Antibody mutations against yeast DNA damage-inducible protein 1

An isoleucine sits on a strand of this target, a branched hydrocarbon side chain at a site otherwise rich in acidic and small residues. The target is DNA damage-inducible protein 1 from Saccharomyces cerevisiae, possibly just one domain of it, and the binder is an antibody Fv. Nothing here is measured in a lab: the structures and the effect of each mutation are all computed.

Target sequence: MRGSHHHHHHGSDLTISNELTGEIYGPIEVSEDMALTDLIALLQADCGFDKTKHDLYYNMDILDSNRTQSLKELGLKTDDLLLIRGKISNSKLN

Starting design: VH: QVQLKESGPGLVAPSQSLSITCTVSGLSATYPRDNWVRQPPGKGLEWLGMISTFGEELYNSTLKSRLSISKDNSKSQIFLKMNSLQTIDDARYYCVRQVLGRNPSFYWGQGTLVTVSA VL: QAVVTQESALTTSPGETVTLTCRSSTGAIKPRHYVNWVQEKPDHLFTGLIGARDKRVPGVPARFSGSLIGDKAALTITGAQTEDEAIYFCALGLKDQRVFGGGTKLTVL

Predicted structure:
């Protein structure tokens, strides 16, 4: 159906799996225009995320928690899955 | 399609251990969580535990001391070990693959009957 | 320990709409509880119907729908068929535990 300039939903749904606790959050409504840093704040408030102890994964890659790009710009789509995992020791990366 | 098949001992003597193997075939999910569930005869379902994609294990809190779940990704197998079986543990035991993400799903095996008797 | 409660039995007729409910002793069911629904038919045949809240498992008939209504989760069968006679279980994630409801036996007469 055509006739509106609103061509996408205000919110998108994400599923968040905390791999440390086994808790699954979602679908959780977020905005595609939300910056990654704002998503991280929501996850810290609602989903047991602690950016000092955890990393957030999308497609097996760690998302940079300080990024200001929107979820849309990062390629996240509705019904996508994010994983919360413990941080990998930086000493092993060197 | 994903198919799951449980293989277990059938009969276990009281106080002995149960070992069941779940073999998964077909297209694998990106981030599976593999669960063990049992159903005593004529009763409802009881979740036993799960193992995640990255090997994190969770257990039913009332049974945790008797349970161990592990996997071998190279063989597409998930294992359940349960110690100190008694007749109350008579049940059909199922492996259940949970798929998260865009098409969330639960795929059930046919289950294997375990009977505890002398 | 948390208890998940379902109607023990419901009766419907072919073509009717029936709603099965799932309630948690810990409080209102929210999206974070990742509710799923499974159907049990004779000879221990379990088929996942709803994988999370309102998301049907691929291949499941469109007459099955999941939702959250008030404090409960619901499975609605719109236009029930005789083959829908089965036992239906809900399950929730409550912290680090997954808890099944007691199951609802649906009779289609």
């Amino acid at each position: 159906m055509r006739g509106s300039h609103h061509h996408h939903h205000h919110g998108s749904d994400l599923t968040i799996s905390n791999e440390l606790t086994g808790e699954i959050y979602g679908p959780i409504e977020v905005s595609e225009d939300m910056a990654l840093t704002d998503l991280i704040a929501l996850l810290q408030a609602d989903c047991g995320f602690d950016k000092t102890k955890h990393d957030l994964y999308y497609n097996m890659d760690i998302l940079d928690s300080n990024r200001t790009q929107s979820l849309k710009e990062l390629g996240l789509k509705t019904d996508d899955l994010l994983l919360i995992r413990g941080k990998i020791s930086n000493s092993k990366l060197n | 399609q994903v198919q799951l098949k449980e293989s277990g001992p059938g009969l276990v003597a009281p106080s002995q251990s149960l070992s069941i193997t779940c073999t998964v075939s077909g297209l694998s999910a990106t981030y599976p969580r593999d669960n063990w569930v049992r159903q005593p005869p004529g009763k409802g379902l009881e979740w036993l535990g799960m193992i995640s994609t990255f090997g994190e294990e969770l257990y039913n809190s009332t049974l945790k001391s008797r349970l161990s779940i592990s996997k071998d990704n190279s063989k597409s197998q998930i294992f359940l070990k349960m110690n100190s079986l008694q007749t109350i543990d008579d049940a059909r035991y199922y492996c259940v693959r949970q798929v998260l993400g865009r098409n969330p799903s639960f795929y059930w095996g046919q289950g294997t009957l375990v009977t505890v008797s002398a | 320990q948390a208890v998940v409660t379902q109607e023990s039995a419901l009766t419907t007729s072919p073509g009717e709409t029936v709603t099965l409910t799932c309630r948690s002793s810990t409080g209102a069911i929210k999206p974070r509880h990742y509710v799923n629904w499974v159907q049990e038919k004779p000879d221990h045949l379990f088929t996942g119907l709803i994988g999370a809240r309102d998301k049907r498992v691929p291949g499941v008939p469109a007459r099955f729908s999941g939702s959250l209504i008030g404090d409960k989760a619901a499975l609605t069968i719109t236009g029930a068929q005789t083959e829908d006679e089965a036992i239906y279980f809900c399950a929730l994630g409550l912290k680090d535990q997954r808890v099944f409801g007691g199951g609802t036996k649906l009779t289609v007469l």

Numbering runs sequentially along each chain shown and follows no antibody scheme. The isoleucine is target Ile24. At the start, heavy Arg33, heavy Leu100 and light Tyr34 rest against it. Heavy Tyr31 and Phe54 cover target Met60 and Leu83, while basic side chains from both chains pair with target Asp13, Glu19, Asp79 and Asp80. Each candidate is made from, and compared with, the working design, meaning the best so far.

What does heavy p.Gly101Lys do in CDR-H3?

Prediction: It scores level with the working design and is not kept. Glycine only grazes target Asp79 and Leu81, whereas lysine hydrogen-bonds to target Asn59 and lies against Asp80 and Leu81. Neighboring heavy Arg102 stops packing against Asp79, which may offset the gains.

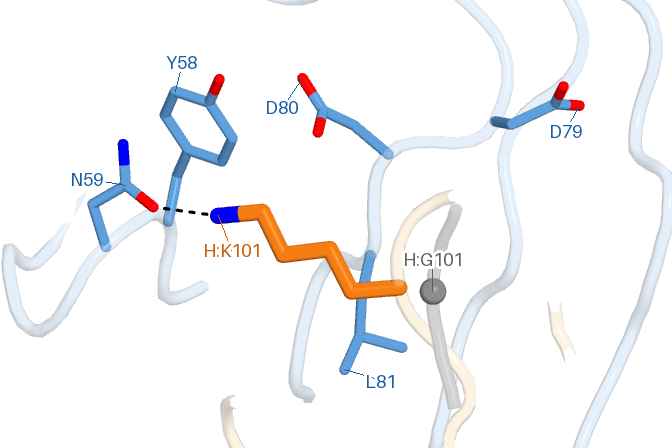
Heavy p.Gly101Lys near target Asn59, Asp79, Asp80 and Leu81, with the old side chain gray, the new one orange and target residues blue. These views use one predicted model apiece and draw its polar contacts as dashes; the text goes by what most predictions agree on, which may be fewer bonds.

How does heavy p.Arg33Asn fare in CDR-H1?

Prediction: The mutation is predicted to be harmless, but is not adopted. Arginine forms a salt bridge with target Glu19, hydrogen-bonds to Ser17 and the Gly22 backbone, and presses on Ile24. Asparagine merely brushes Ile24. New hydrogen bonds from light Arg32 and Arg98 to the target backbone may compensate, and the arginine's polar network seems dispensable.

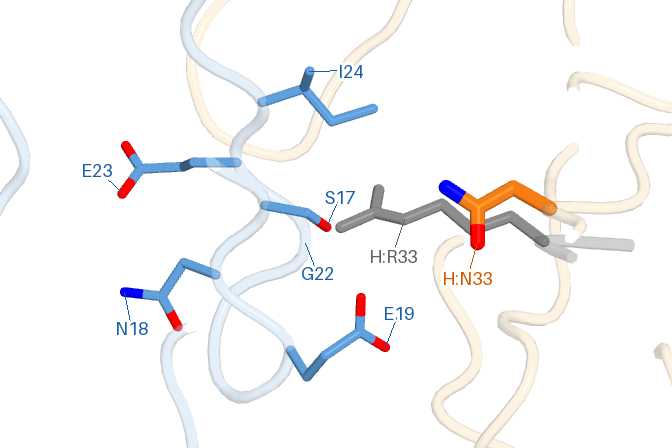
Heavy p.Arg33Asn beside target Ser17, Glu19, Gly22 and Ile24.

What comes of light p.Lys95Arg in CDR-L3?

Prediction: No real change is expected, so lysine stays. It hardly reaches target Glu23, while arginine makes a salt bridge there and also meets target Thr21. Heavy Tyr31, Phe54 and Leu58 each give up a contact, suggesting that the pose trades some interactions for others.

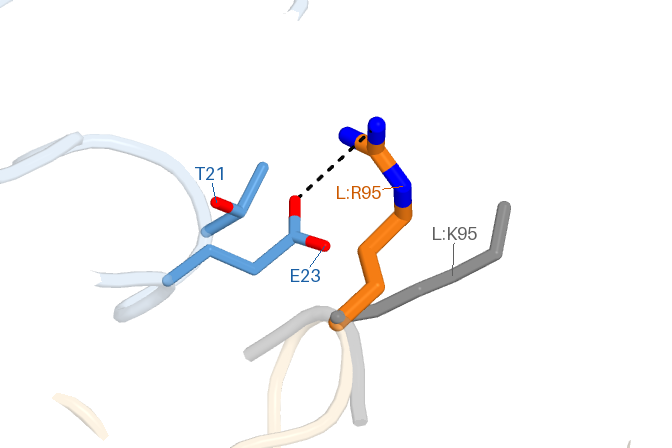
Light p.Lys95Arg with target Thr21 and Glu23, the old binder laid onto the new pose.

And heavy p.Arg33Gly?

Prediction: This candidate scores far below the working design and is dropped. The arginine's hold on target Ser17, Glu19, Gly22 and Ile24 is gone, and the complex cannot be modelled reliably enough to read new contacts. Since asparagine is tolerated, losing the charge is an unlikely cause. Having no side chain may leave a gap or loosen the loop.

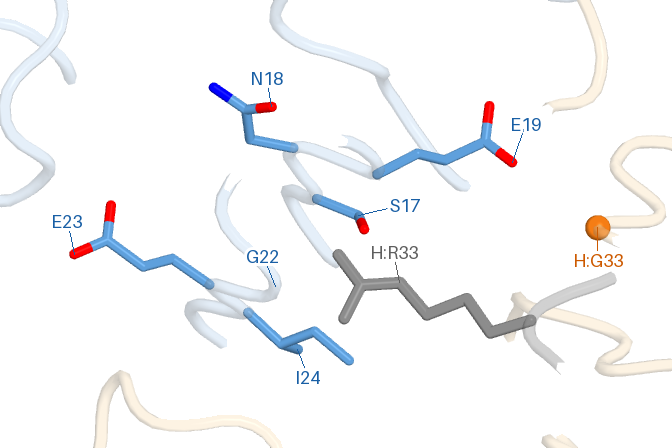
Heavy p.Arg33Gly with target Ser17, Glu19, Gly22 and Ile24.

What is the effect of light p.Tyr34Phe in CDR-L1?

Prediction: It scores about the same, and tyrosine is retained. Tyrosine lies against target Thr15 and Ile24. Phenylalanine, the same ring without a hydroxyl, keeps only Ile24, while light Arg32 and Arg98 pick up hydrogen bonds to the target backbone. The hydroxyl appears to add little.

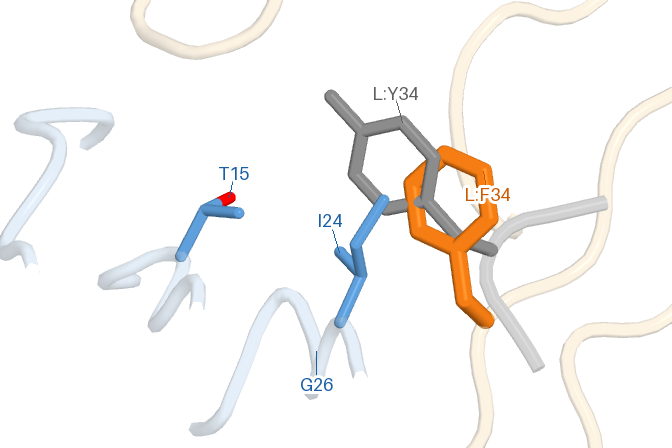
Light p.Tyr34Phe next to target Thr15, Ile24 and Gly26.

Where does heavy p.Gly101Glu leave the design?

Prediction: Binding is predicted to be essentially unchanged, and glycine remains. Like glycine, glutamate only skims target Asp79 and Leu81. With either charge tolerated despite the nearby target aspartates, this position probably contributes little.

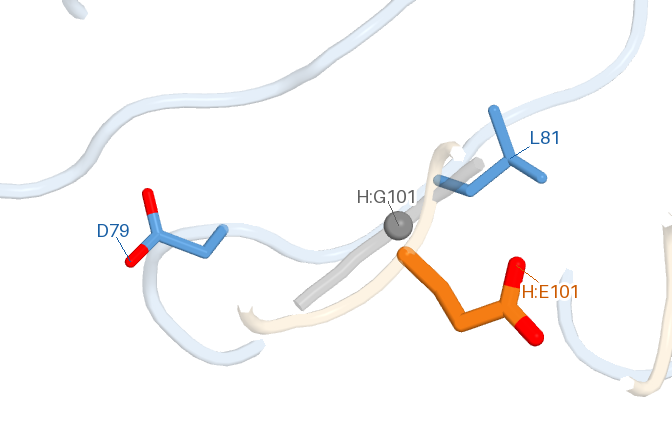
Heavy p.Gly101Glu near target Asp79 and Leu81.

What happens with heavy p.Glu56Tyr in CDR-H2?

Prediction: The candidate is predicted to bind more tightly and becomes the working design. Glutamate sits against target Glu19, acid beside acid. Tyrosine instead spreads over target Leu20, Thr21 and Gly22. Removing a like charge and laying a flat ring on this loop could both help, and this mutation alone cannot separate the two.

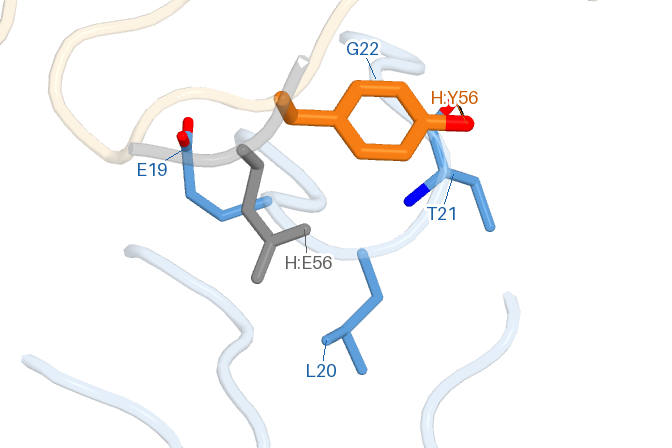
Heavy p.Glu56Tyr at target Glu19, Leu20, Thr21 and Gly22.

How does CDR-H3 respond to heavy p.Arg102Leu?

Prediction: The result is expected to be a weaker binder, so arginine stays. It makes a salt bridge with target Asp80, shares a backbone hydrogen bond with Asp79 and leans on Lys77 and Asp79. Leucine keeps only the packing against Asp79. A hydrocarbon side chain cannot pair with these acids, which likely accounts for the decline.

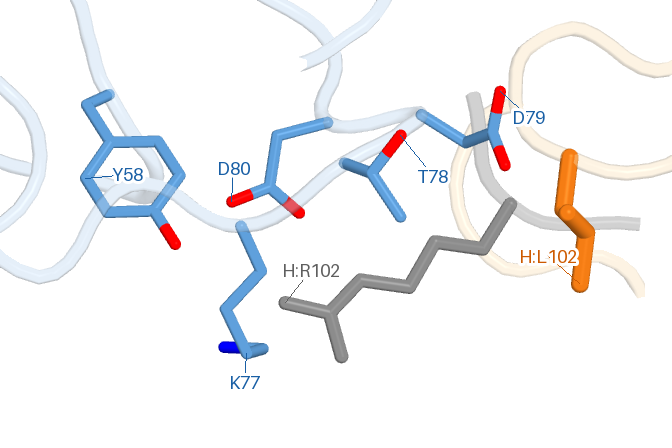
Heavy p.Arg102Leu with target Lys77, Asp79 and Asp80.

What does heavy p.Tyr31Trp do in CDR-H1?

Prediction: It is predicted to be harmless, with no gain to carry forward. Both rings cover target Leu81 and Leu83. Tyrosine also hydrogen-bonds to the target Asn59 backbone, whereas tryptophan simply rests against that residue. Either aromatic seems adequate for this hydrophobic patch.

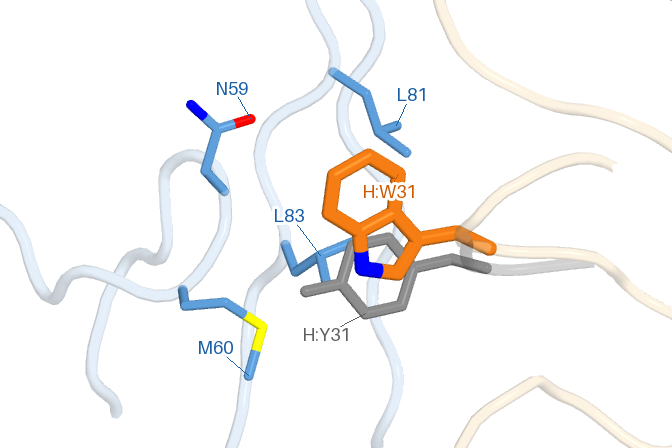
Heavy p.Tyr31Trp beside target Asn59, Met60, Leu81 and Leu83.

How does light p.Lys95Arg behave with heavy Tyr56 present?

Prediction: The two designs score alike, and the working design stands. Lysine and arginine each make only a glancing contact with target Glu23. The salt bridge modelled earlier does not recur, so it looks an undependable feature.

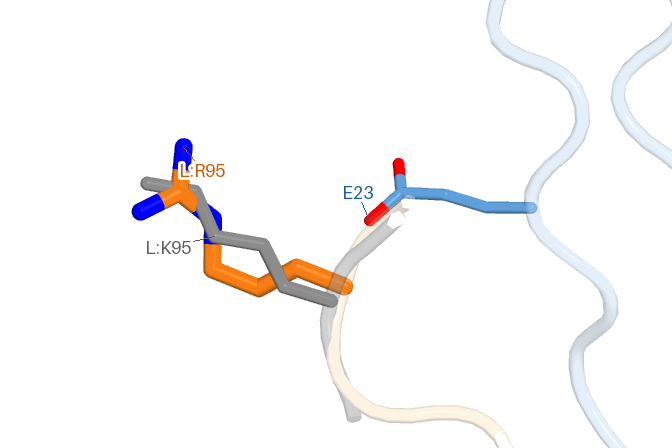
Light p.Lys95Arg near target Glu23.

What about heavy p.Leu58Ile in CDR-H2?

Prediction: This one scores on a par with the working design and is set aside. Leucine touches target Gly22, and isoleucine touches Thr21 instead. Moving the branch of a same-sized hydrophobic side chain apparently just shifts the contact along the loop.

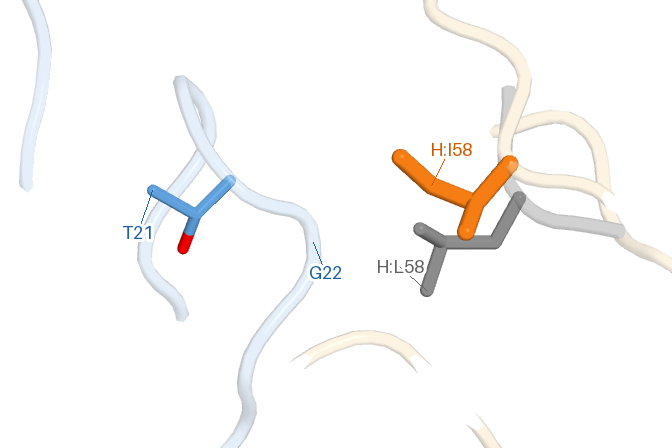
Heavy p.Leu58Ile with target Thr21 and Gly22.

What follows from heavy p.Arg33His?

Prediction: It scores above the working design and is carried forward along with heavy Tyr56. Histidine gives up the arginine's bonds to target Ser17, Glu19 and Gly22 but stays against Ile24. Heavy Tyr56 now meets Glu19 and hydrogen-bonds to the Gly22 backbone, and light Arg32 bonds to the target Asp46 backbone. A compact ring may cover Ile24 while letting its neighbors settle. That fits the asparagine and glycine results, although both were obtained without Tyr56.

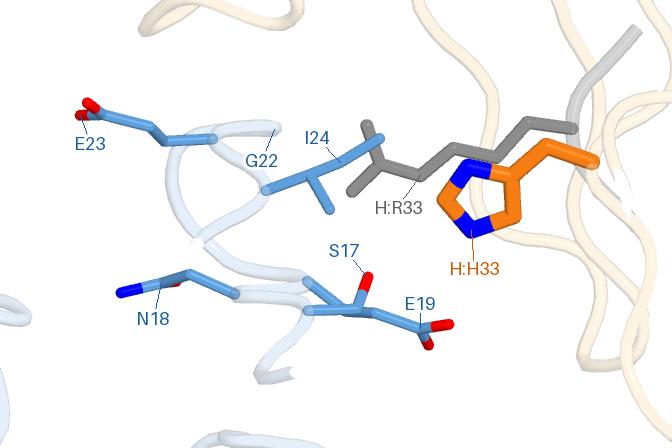
Heavy p.Arg33His beside target Ser17, Glu19, Gly22 and Ile24.

What does light p.Lys95Pro do to CDR-L3?

Prediction: The candidate is predicted to bind far more weakly and is discarded. Lysine now rests on target Thr21, whereas proline meets Glu23, and the backbone hydrogen bond between light Gly93 and target Ile24 disappears. Proline restricts backbone geometry, so it may bend the loop away from its pairing with the target strand.

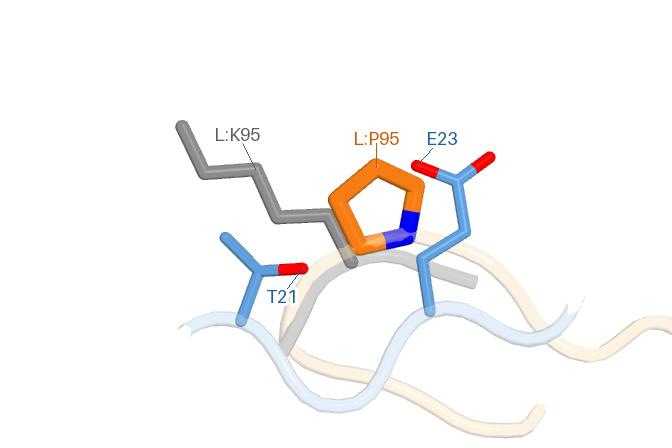
Light p.Lys95Pro with target Thr21 and Glu23.

How does light p.Tyr34Gln compare?

Prediction: It is predicted to be very harmful, and tyrosine stays. The ring spans target Thr15, Ile24 and Gly26, but glutamine reaches only Ile24. The light chain also loses its Gly93 backbone bond and Arg98 packing with Ile24, and its Lys55 salt bridge to target Asp79. Given that phenylalanine is tolerated, an aromatic ring probably helps seat the whole chain.

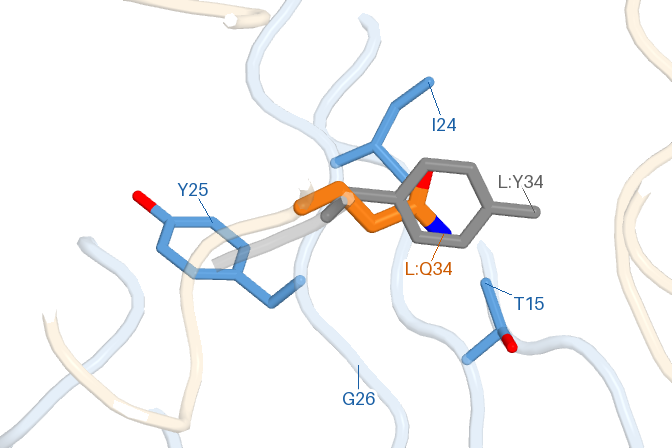
Light p.Tyr34Gln near target Thr15, Ile24, Tyr25 and Gly26.

What is the outcome of light p.Pro31Phe in CDR-L1?

Prediction: It scores below the working design and is not taken up. Proline scarcely touches target Gly26 and Pro27, while phenylalanine settles against Ile28. That added contact does not explain the drop. Proline may instead be helping to shape the loop.

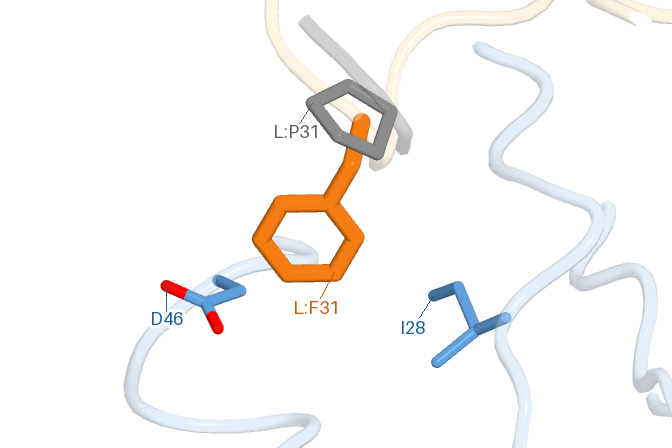
Light p.Pro31Phe with target Ile28 and Asp46.

And light p.Gly93Asn in CDR-L3?

Prediction: The mutation is predicted to be helpful and joins the working design. Asparagine preserves the glycine's backbone hydrogen bond with target Ile24 and adds a side chain against that residue, while light Tyr34 gains contact with target Tyr25. It plausibly fills spare room without disturbing the backbone pairing.

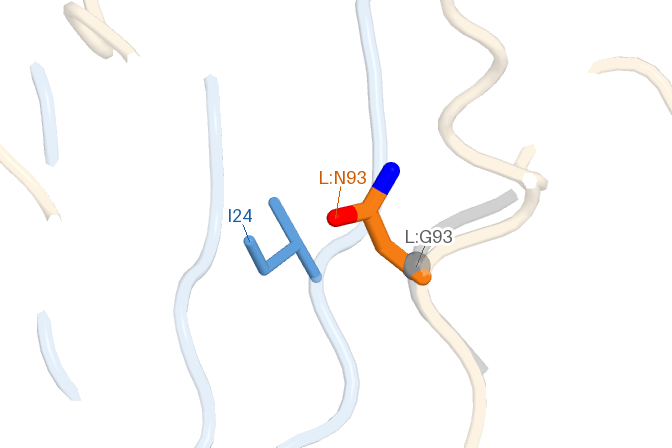
Light p.Gly93Asn at target Ile24.

How does light p.Lys95Arg fare alongside heavy His33 and light Asn93?

Prediction: Here it is expected to be a weaker binder, so lysine is kept. Lysine lies against target Thr21, but arginine only brushes Thr21, Gly22 and Glu23. Light Asn93 loses its backbone bond to target Ile24, and heavy Tyr56 its bond to Gly22. A mutation that is neutral in earlier designs may have less room in this closer arrangement.

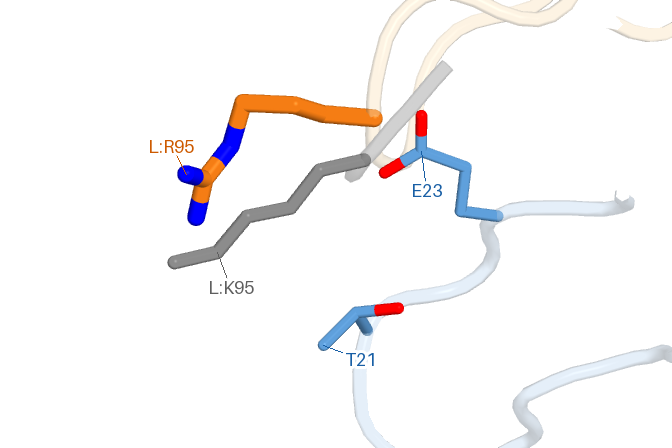
Light p.Lys95Arg beside target Thr21 and Glu23.

What does heavy p.Gln98Asn do at the base of CDR-H3?

Prediction: It scores far below the working design and is left out. Glutamine barely reaches target Ile24, and asparagine, one methylene shorter, makes no consistent target contact. So slight a direct loss hardly explains the result. Contacts rearrange elsewhere, with light Asn93 and Arg53 losing their bonds to the backbone of target Ile24 and Pro27, respectively. Glutamine may therefore support the surrounding loops.

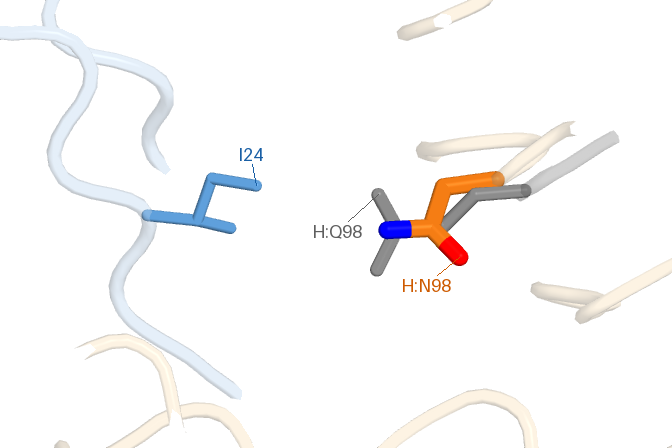
Heavy p.Gln98Asn near target Ile24.

The best design overall carries heavy p.Arg33His + p.Glu56Tyr and light p.Gly93Asn. It is predicted to bind far more tightly than the starting design, and its interface is modelled with confidence.

Final design: VH: QVQLKESGPGLVAPSQSLSITCTVSGLSATYPHDNWVRQPPGKGLEWLGMISTFGYELYNSTLKSRLSISKDNSKSQIFLKMNSLQTIDDARYYCVRQVLGRNPSFYWGQGTLVTVSA VL: QAVVTQESALTTSPGETVTLTCRSSTGAIKPRHYVNWVQEKPDHLFTGLIGARDKRVPGVPARFSGSLIGDKAALTITGAQTEDEAIYFCALNLKDQRVFGGGTKLTVL

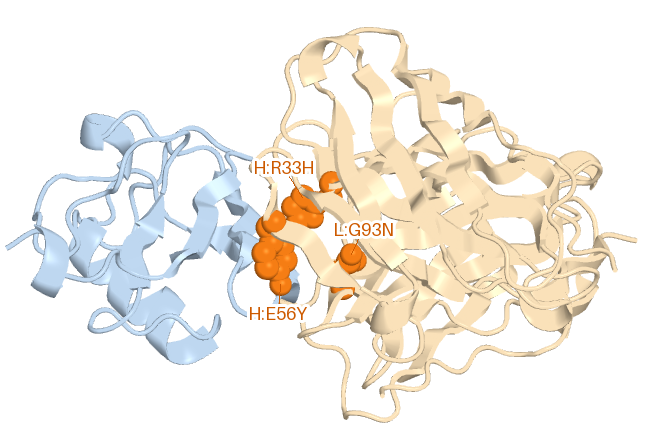
The whole final complex, with the target pale blue, the binder pale orange and the side chains that differ from the start as orange spheres.

What does this target want from a binder?

The predictions favor enclosing target Ile24 and hydrogen-bonding to the backbone around it. Heavy His33 and Leu100 and light Tyr34, Asn93 and Arg98 all meet that isoleucine. The preferred side chains are a compact ring at heavy 33, an aromatic at light 34 and a small amide at light 93. The backbones of light Arg32, Asn93 and Asp96 pair with target Gly26, Ile24 and Thr21, respectively. The Ile24 bond is lost in several of the poorer candidates.

Around that center, the predictions favor tyrosine over glutamate at heavy 56, facing target Glu19 and Gly22, and aromatics at heavy 31 and 54 over target Met60, Leu81 and Leu83. Arginine at heavy 102 suits target Asp80, and light Lys55 pairs with Asp13 and Asp79. Salt bridges are not automatically gains, however: the one at heavy 33 is expendable, and the one from arginine at light 95 brings no net benefit. Heavy 58 and 101 tolerate the substitutions tried.

The predictions argue against glycine at heavy 33, leucine at heavy 102, glutamine at light 34, and proline or, in the final setting, arginine at light 95. They also favor keeping heavy Gln98 and light Pro31, which hardly touch the target but may hold the contacting loops in place.